The target is a thioesterase domain-containing protein from Paenibacillus.

Target sequence: MKLFCFPYAGGSATVYQKWNKYLAGSVDLCPVELAGRGVRSRIPLYNDFKKMVEDVFINIKPQILEGSYAFYGHSMGARLSFELANRILESGLSGPKFMFMSGCGAPDFEATRRPYHLLPYDEFKEKVAGLGGMPPEILNNDDIFNYYEPIIRSDFKNLETLTFRASYVPLAIDFVLMHGDQDSIPLANVEAWRNYTSRSCRIETFKGGHFFINYHEEQVTEVIKSVLLGYEV

Starting minibinder: REYYRRRFLRRLRAMDRIEKEFDEEITESDRSAVRVFRRIFEDGNNYSFLLFFFDDYFRALISELRERRRRRRRRRRRR

The predicted pose of the binder on its target:
Amino acid sequence: MKLFCFPYAGGSATVYQKWNKYLAGSVDLCPVELAGRGVRSRIPLYNDFKKMVEDVFINIKPQILEGSYAFYGHSMGARLSFELANRILESGLSGPKFMFMSGCGAPDFEATRRPYHLLPYDEFKEKVAGLGGMPPEILNNDDIFNYYEPIIRSDFKNLETLTFRASYVPLAIDFVLMHGDQDSIPLANVEAWRNYTSRSCRIETFKGGHFFINYHEEQVTEVIKSVLLGYEV
Amino acid sequence: REYYRRRFLRRLRAMDRIEKEFDEEITESDRSAVRVFRRIFEDGNNYSFLLFFFDDYFRALISELRERRRRRRRRRRRR
Repeated sequence: MKLFCFPYAGGSATVYQKWNKYLAGSVDLCPVELAGRGVRSRIPLYNDFKKMVEDVFINIKPQILEGSYAFYGHSMGARLSFELANRILESGLSGPKFMFMSGCGAPDFEATRRPYHLLPYDEFKEKVAGLGGMPPEILNNDDIFNYYEPIIRSDFKNLETLTFRASYVPLAIDFVLMHGDQDSIPLANVEAWRNYTSRSCRIETFKGGHFFINYHEEQVTEVIKSVLLGYEV
Repeated sequence: REYYRRRFLRRLRAMDRIEKEFDEEITESDRSAVRVFRRIFEDGNNYSFLLFFFDDYFRALISELRERRRRRRRRRRRR
């Protein structure tokens, strides 16, 4: 079964590169490269979240027509997988069999606050540092950080301007939620994803904060294998 | 650890070749960023975590250097 993987804000397809050593031979790992980063660094960053969803849909459509598949997304990537599943179903195509949604609260808990994407450079860097997804060696070097800064800022903008739709219909897709026990996202916000599926919804908890996926690759991939290989039985 | 250390070293060696190949296109800002990655490698920390940041940056830099070369060649042809 193909597993399409979507990165967190500022991330690229390489976020999931380490998973190959655990998934090879069991799961067909398909990391998705978003515009404006990695091998697509010369393609303009997206103007809004809907354009991100459309670009990904166009790029994966031939592959999702080939058979059963699943989604994995962390933070921004989890929200992207949810919006993409809705877009796929609205086209009359078969959706994913499973959605692994990591480090993300349900859409109804989006707060109206001063948006991170509007912060001045130094305050923005401090916010990025506080999230814990980027090593200090990168954060403390502007020649490198300046490559990432517009990508992260654009991704934050697209998430922060994405509007909640009251018309979401529960998806006929099994949800597997992943949550760090020290993540600042309240567990109740994660649990609310249950209202967005008509099928099963379960929560797997890991030690660590928001970026637990960077430190627990073996445990995360073992859950994925257990679910996807158990489906085939 | 040693697996990721070897992979990082291979990336740095590949970057040495790219710096030589694109000597006319590479800027001092680009060289400064590459020097930071060399320093990170020499400090011996966190190779696994840092490798994917290097791969992102490196792939983007190569793409940019190739475009700068194409623009330079088009300008020469038009003259």

All structures and binding effects described here come from computer prediction, not laboratory measurement.

## Step 1

Q: With R to K at position 11, L to H at 50 and D to V at 56, is the binder predicted to be poorer than the starting design?

A: Yes, poorer, and it cannot be placed reliably. In the starting design, binder R11 only grazes target Q17, but L50 packs against target P135 and I138, and D56 hydrogen-bonds to target S12 and T14. Mismatched polarity at 50 or 56 may be responsible. The starting design remains the current lead.

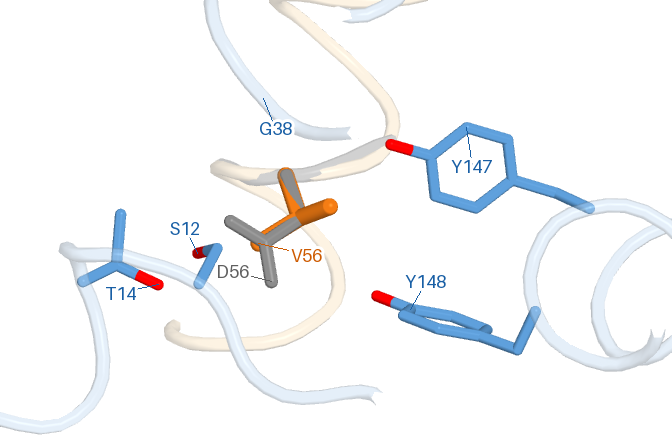
D to V at position 56, overlaid on the earlier pose near target S12, T14 and Y148, with the old side chain gray, the new one orange and target residues blue. Throughout, dashed lines are the polar contacts of just the one model drawn; the text follows the consensus of the predictions, so the two can differ.

## Step 2

Q: Which direction does predicted binding move with F to L at position 41 and D to R at 43?

A: Nowhere; it stays about flat, and the lead is unchanged. Both positions lie on the binder's second helix with little to touch: 41 has no stable contact either way, and R43 merely brushes target E137.

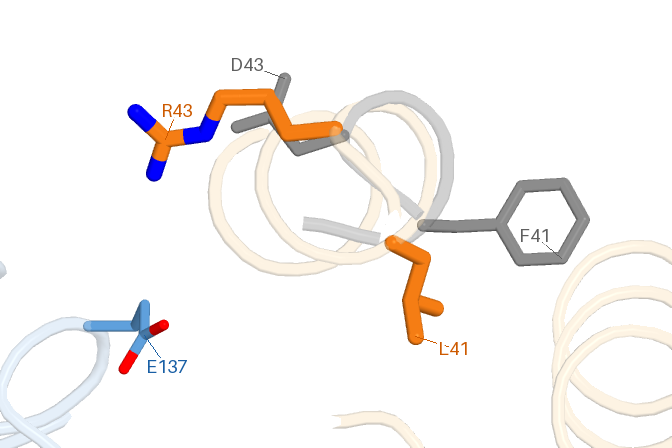
D to R at position 43 and F to L at 41, with target E137.

## Step 3

Q: How is the computed favourability of binding affected by F to R at position 49, L to F at 50 and D to G at 56?

A: It is essentially unaffected, so the lead stays. On the binder's third helix, R49 still touches target P135 and adds hydrogen bonds to the G132 backbone and Y215, while F50 extends its packing to target E137. These gains may offset G56 losing the bonds to target S12 and T14.

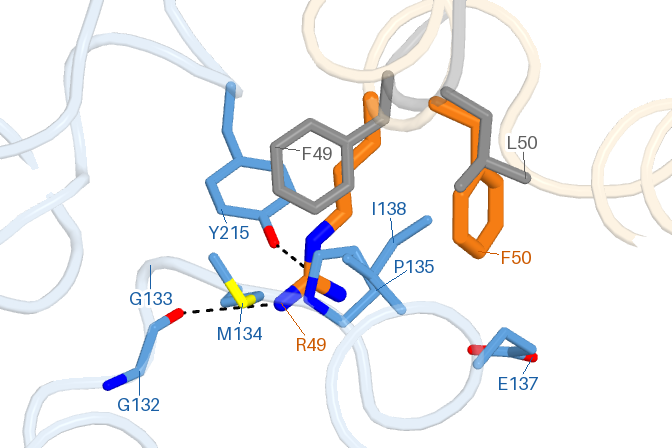
F to R at position 49 and L to F at 50, with target G132, P135, E137, I138 and Y215.

## Step 4

Q: Do R to Y at position 11 and F to L at 52 make a poorer predicted binder than the current lead?

A: No, an equivalent one, which is not kept. Position 11 has little contact to lose. Binder L52 drops a backbone hydrogen bond to target T14 but still covers T14 and V15, suggesting that an aromatic ring is dispensable here.

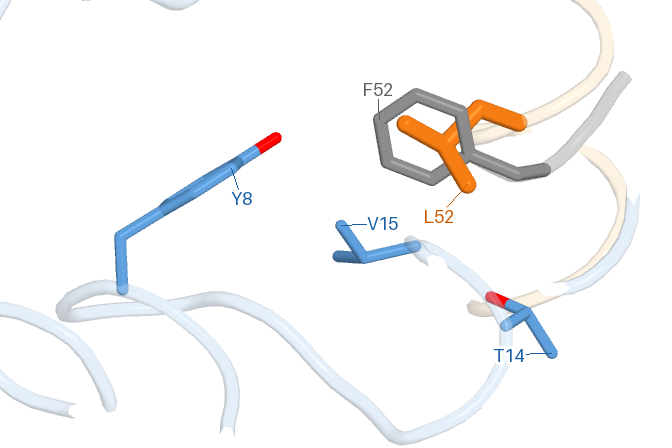
F to L at position 52, with target T14 and V15.

## Step 5

Q: Where does modelled binding go with S to G at position 29, F to M at 37 and R to Y at 59?

A: Sharply downward, with no dependable pose, so the lead stays. In the lead, binder S29 hydrogen-bonds to target D143, F37 rests on target I138 and I144, and R59 forms a salt bridge with target E33. Glycine can also destabilize a helix, but no single cause is isolated.

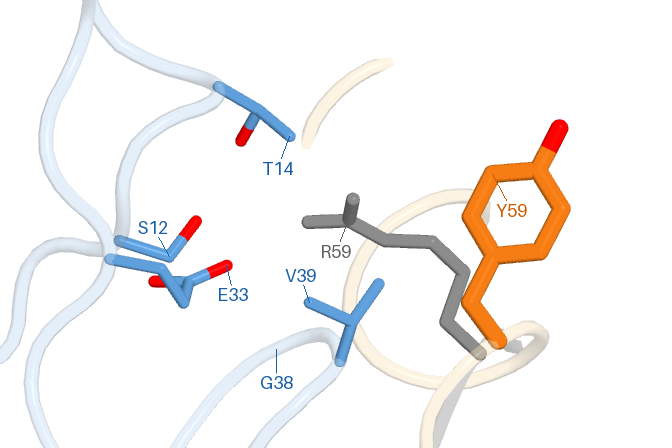
R to Y at position 59, with target E33, G38 and V39.

## Step 6

Q: What happens to the predicted favourability of binding with F to H at position 37 and F to V at 49?

A: It goes down, the pose becomes uncertain, and the variant is dropped. The binder gives up one phenyl ring against target I138 and I144 and another against target P135 and N214. Both variants replacing F37 fare badly, hinting that it suits the isoleucines, though neither changes it alone.

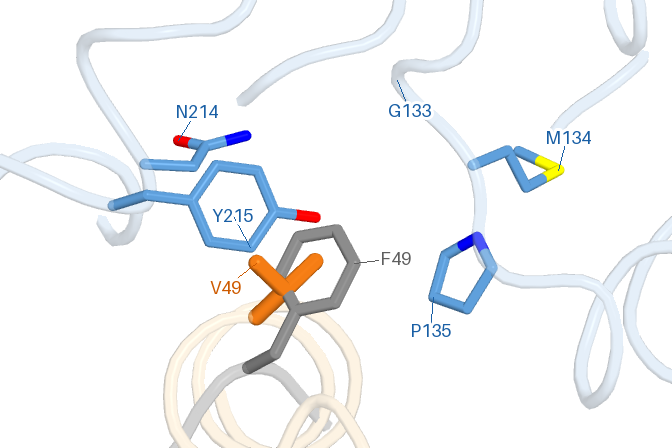
F to V at position 49, with target P135 and N214.

## Step 7

Q: Is a binder with D to E at position 56 and A to W at 60 expected to be poorer than the current lead?

A: No, it is comparable, and the lead stands. Binder E56 keeps the hydrogen bond to target S12 but loses the one to T14. W60 meets target Y147 as alanine does, so its bulk finds no new partner.

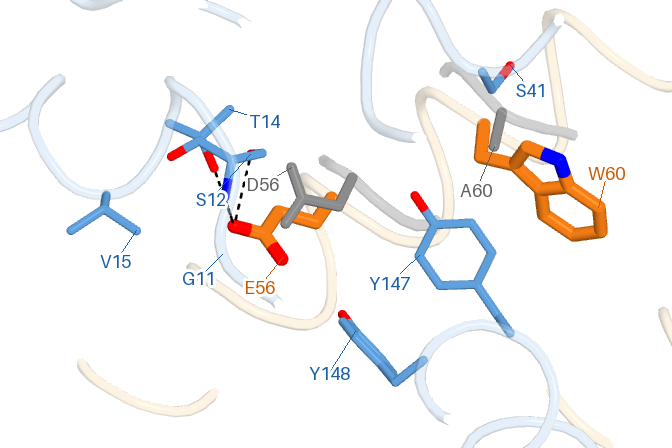
D to E at position 56 and A to W at 60, with target S12, T14 and Y147.

## Step 8

Q: Which way does predicted binding shift with S to A at position 32, R to Y at 59 and A to Y at 60?

A: It stays level, leaving the lead in place. The binder loses a hydrogen bond to target D143 and the salt bridge to target E33, but Y59 lies against target T14, G38 and V39, and Y60 reaches target S41. Packing may compensate, and tyrosine at 59 alone seems unlikely to explain step 5.

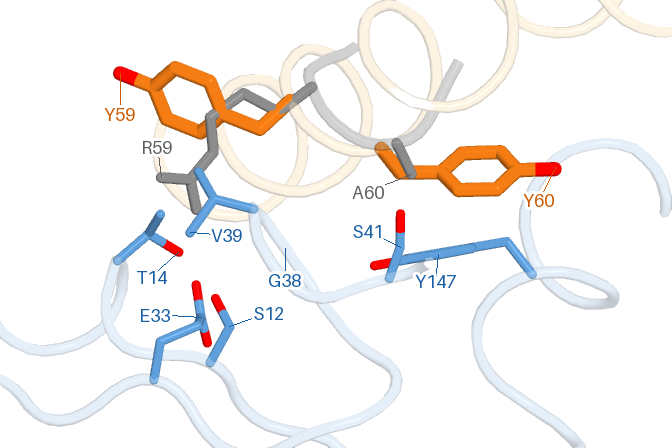
R to Y at position 59 and A to Y at 60, with target T14, G38, V39, S41 and Y147.

## Step 9

Q: How does the modelled favourability of binding respond to F to W at position 49 and D to H at 55?

A: It barely changes, and neither substitution is kept. Binder W49 spreads over target G133, M134 and P135, and H55 turns a glancing contact into a hydrogen bond with target Q17. Losses elsewhere, including binder R59's salt bridge, may cancel these gains.

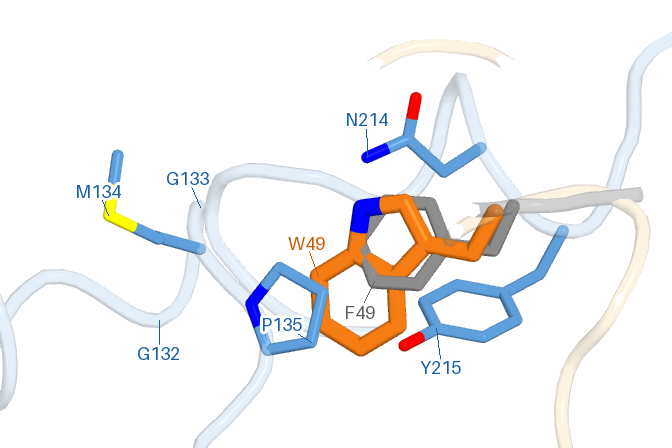
F to W at position 49, with target G133, M134 and P135.

## Step 10

Q: Do A to I at position 33 and S to V at 63 give a poorer predicted binder?

A: No, a far better one, which becomes the current lead. Binder I33 packs on target D143, as alanine does. V63 settles against target V39 and R42, which serine hardly reaches, and binder D56 and R59 gain hydrogen bonds. Added nonpolar surface plausibly seats the helices better, although the two substitutions cannot be credited separately.

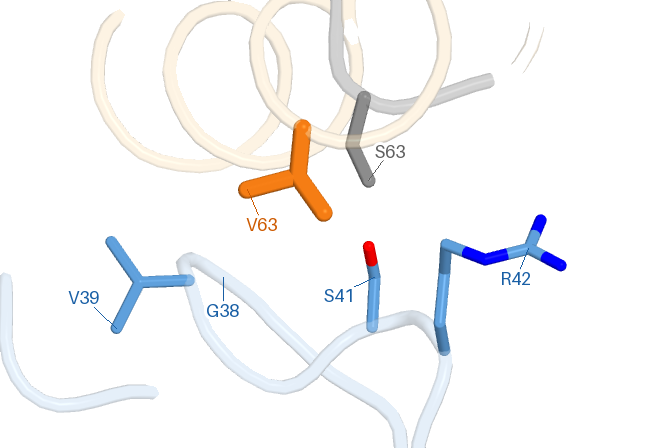
S to V at position 63, with target V39, S41 and R42.

## Step 11

Q: Which direction does computed binding take with Y to W at position 4 and F to Y at 53?

A: It stays flat, so the lead holds. On the binder's first helix, W4 leans on target K18 just as tyrosine does. Y53 keeps its packing against target M134, P135, I138 and Y148 and adds a hydrogen bond to the G133 backbone, while other binder residues lose small contacts.

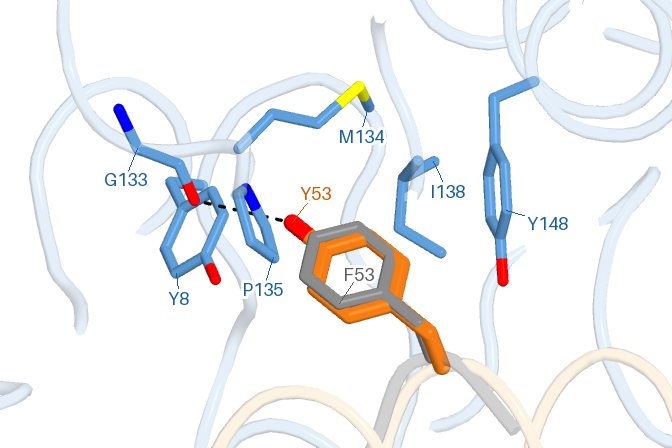
F to Y at position 53, with target G133, M134, P135, I138 and Y148.

## Step 12

Q: How is the predicted favourability of binding affected by D to H at position 56 and V to W at 63?

A: It goes down, and the variant is discarded. Binder H56 still bonds to the target's G38 backbone but loses hydrogen bonds to S12 and Y148. W63 scarcely touches target V39 and R42, and binder I33 and F37 lose packing. The larger rings may keep the helices from seating closely.

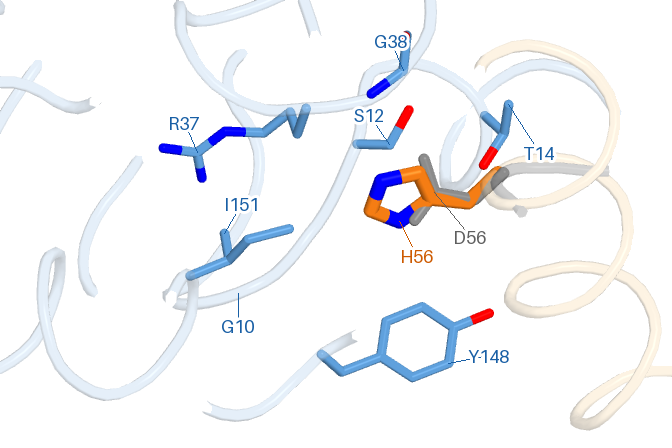
D to H at position 56, with target S12, R37, G38 and Y148.

## Step 13

Q: With Y to D at position 4 and F to H at 49, is the binder modelled as poorer than the current lead?

A: No, it is better and takes over as lead. Binder D4 gives up contact with target K18, and H49 trades packing on target G133, M134, P135 and N214 for Y215. Binder D56 moves its hydrogen bond from target S12 to Y147. These contacts do not readily explain the gain.

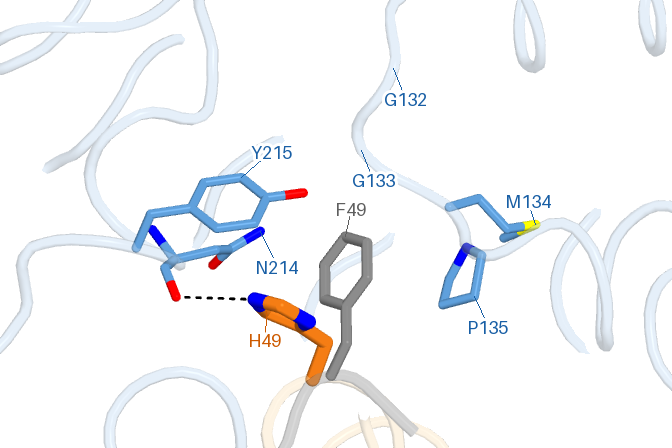
F to H at position 49, with target P135, N214 and Y215.

## Step 14

Q: Where does predicted binding move with F to P at position 52 and Y to F at 57?

A: Nowhere much, and the lead is retained. Binder P52 touches less of the target but keeps T14 and Q17; proline is probably tolerated because it sits early in the third helix. F57 packs on target Y147 without needing a hydroxyl.

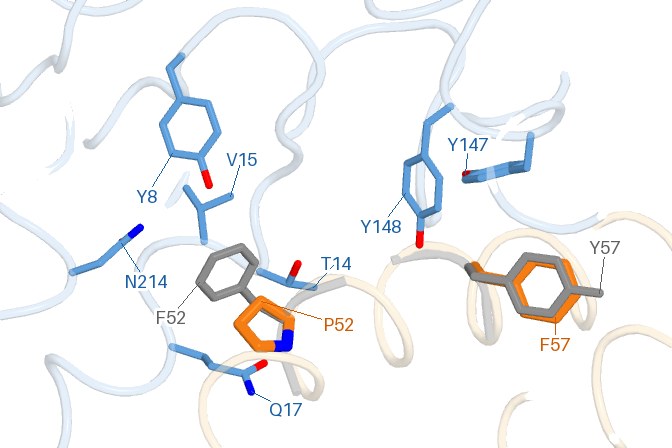
F to P at position 52 and Y to F at 57, with target T14, Q17 and Y147.

## Step 15

Q: What do L to Q at position 51 and E to L at 67 do to the computed favourability of binding?

A: It falls, so both are dropped. Position 51 only skims target Q17 either way. Binder L67 still touches target R42 but offers no negative charge to complement it, which may matter. Binder D56 also loses its hold on target Y147.

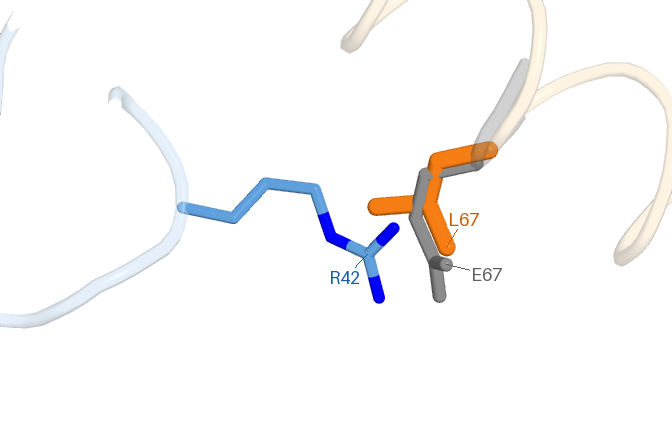
E to L at position 67, with target R42.

## Step 16

Q: Do I to M at position 40, F to P at 52 and F to Y at 53 yield a poorer predicted binder?

A: No, a better one, and it becomes the current lead. Binder M40 keeps the contact with target E137, and P52 rests on target T14, V15 and Q17. Y53's hydroxyl adds hydrogen bonds to target Y8 and the G133 backbone. Steps 11 and 14 show no gain with Y53 or P52 in other company, so the benefit may come from the combination or from M40.

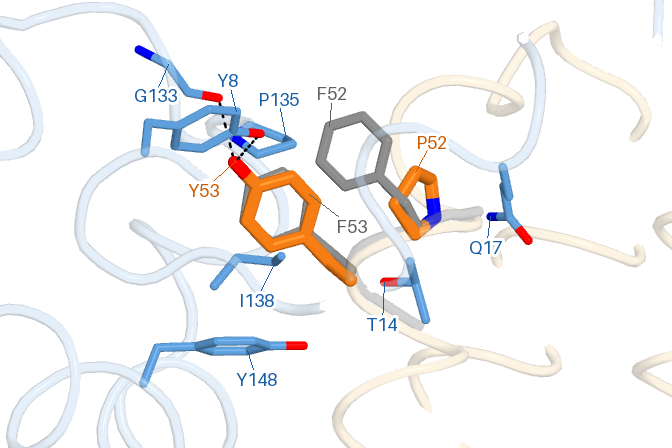
F to Y at position 53 and F to P at 52, with target Y8, T14, G133 and Y148.

## Step 17

Q: Which direction does modelled binding move with D to S at position 55 and Y to F at 57?

A: Downward, so the lead stays. Binder S55 keeps the contacts with target T14 and Q17, and F57 stays on target Y147. The cost may be indirect, since hydrogen bonds from binder Y53 to target Y8 and from binder D56 to target Y147 disappear.

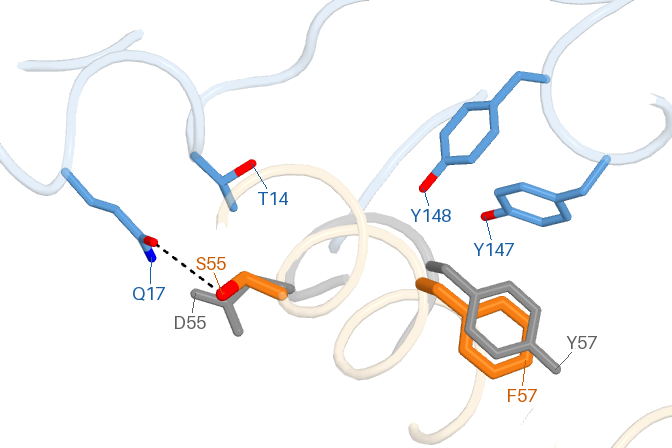
D to S at position 55 and Y to F at 57, with target T14, Q17 and Y147.

## What the predictions favor

The best design comes from step 16 and carries D4, I33, M40, H49, P52, Y53 and V63. It has a confidently modelled interface and is predicted to bind far better than the start.

Final sequence: REYDRRRFLRRLRAMDRIEKEFDEEITESDRSIVRVFRRMFEDGNNYSHLLPYFDDYFRALIVELRERRRRRRRRRRRR

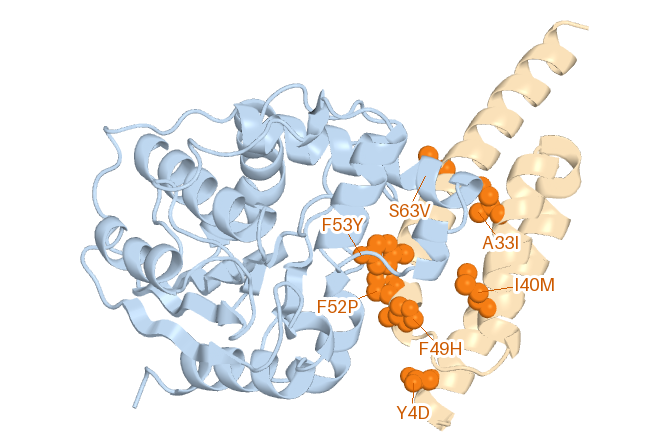
The final complex, with the target pale blue, the binder pale orange and side chains that differ from the start as orange spheres.

The binder's third helix carries most of the interface, supported by the second. The predictions favor nonpolar side chains at 33, 36 and 37 against target I144, and at 50 against target P135 and I138. They favor an aromatic at 53 against target M134, P135 and Y148, with tyrosine adding hydrogen bonds, and a compact nonpolar residue at 63 against target V39 and R42.

The best design also keeps aspartates at 55 and 56, bonding to target Q17, G38 and Y147, and glutamates at 64 and 67 beside target R42. Positions 41, 43, 49, 52 and 60 accept varied side chains in at least some combinations.

Changes to avoid, all seen only alongside other substitutions, are replacing F37, putting histidine at 50, valine or histidine at 56 or tryptophan at 63, and removing the negative charge at 67. Extra contacts alone often leave predicted binding unchanged.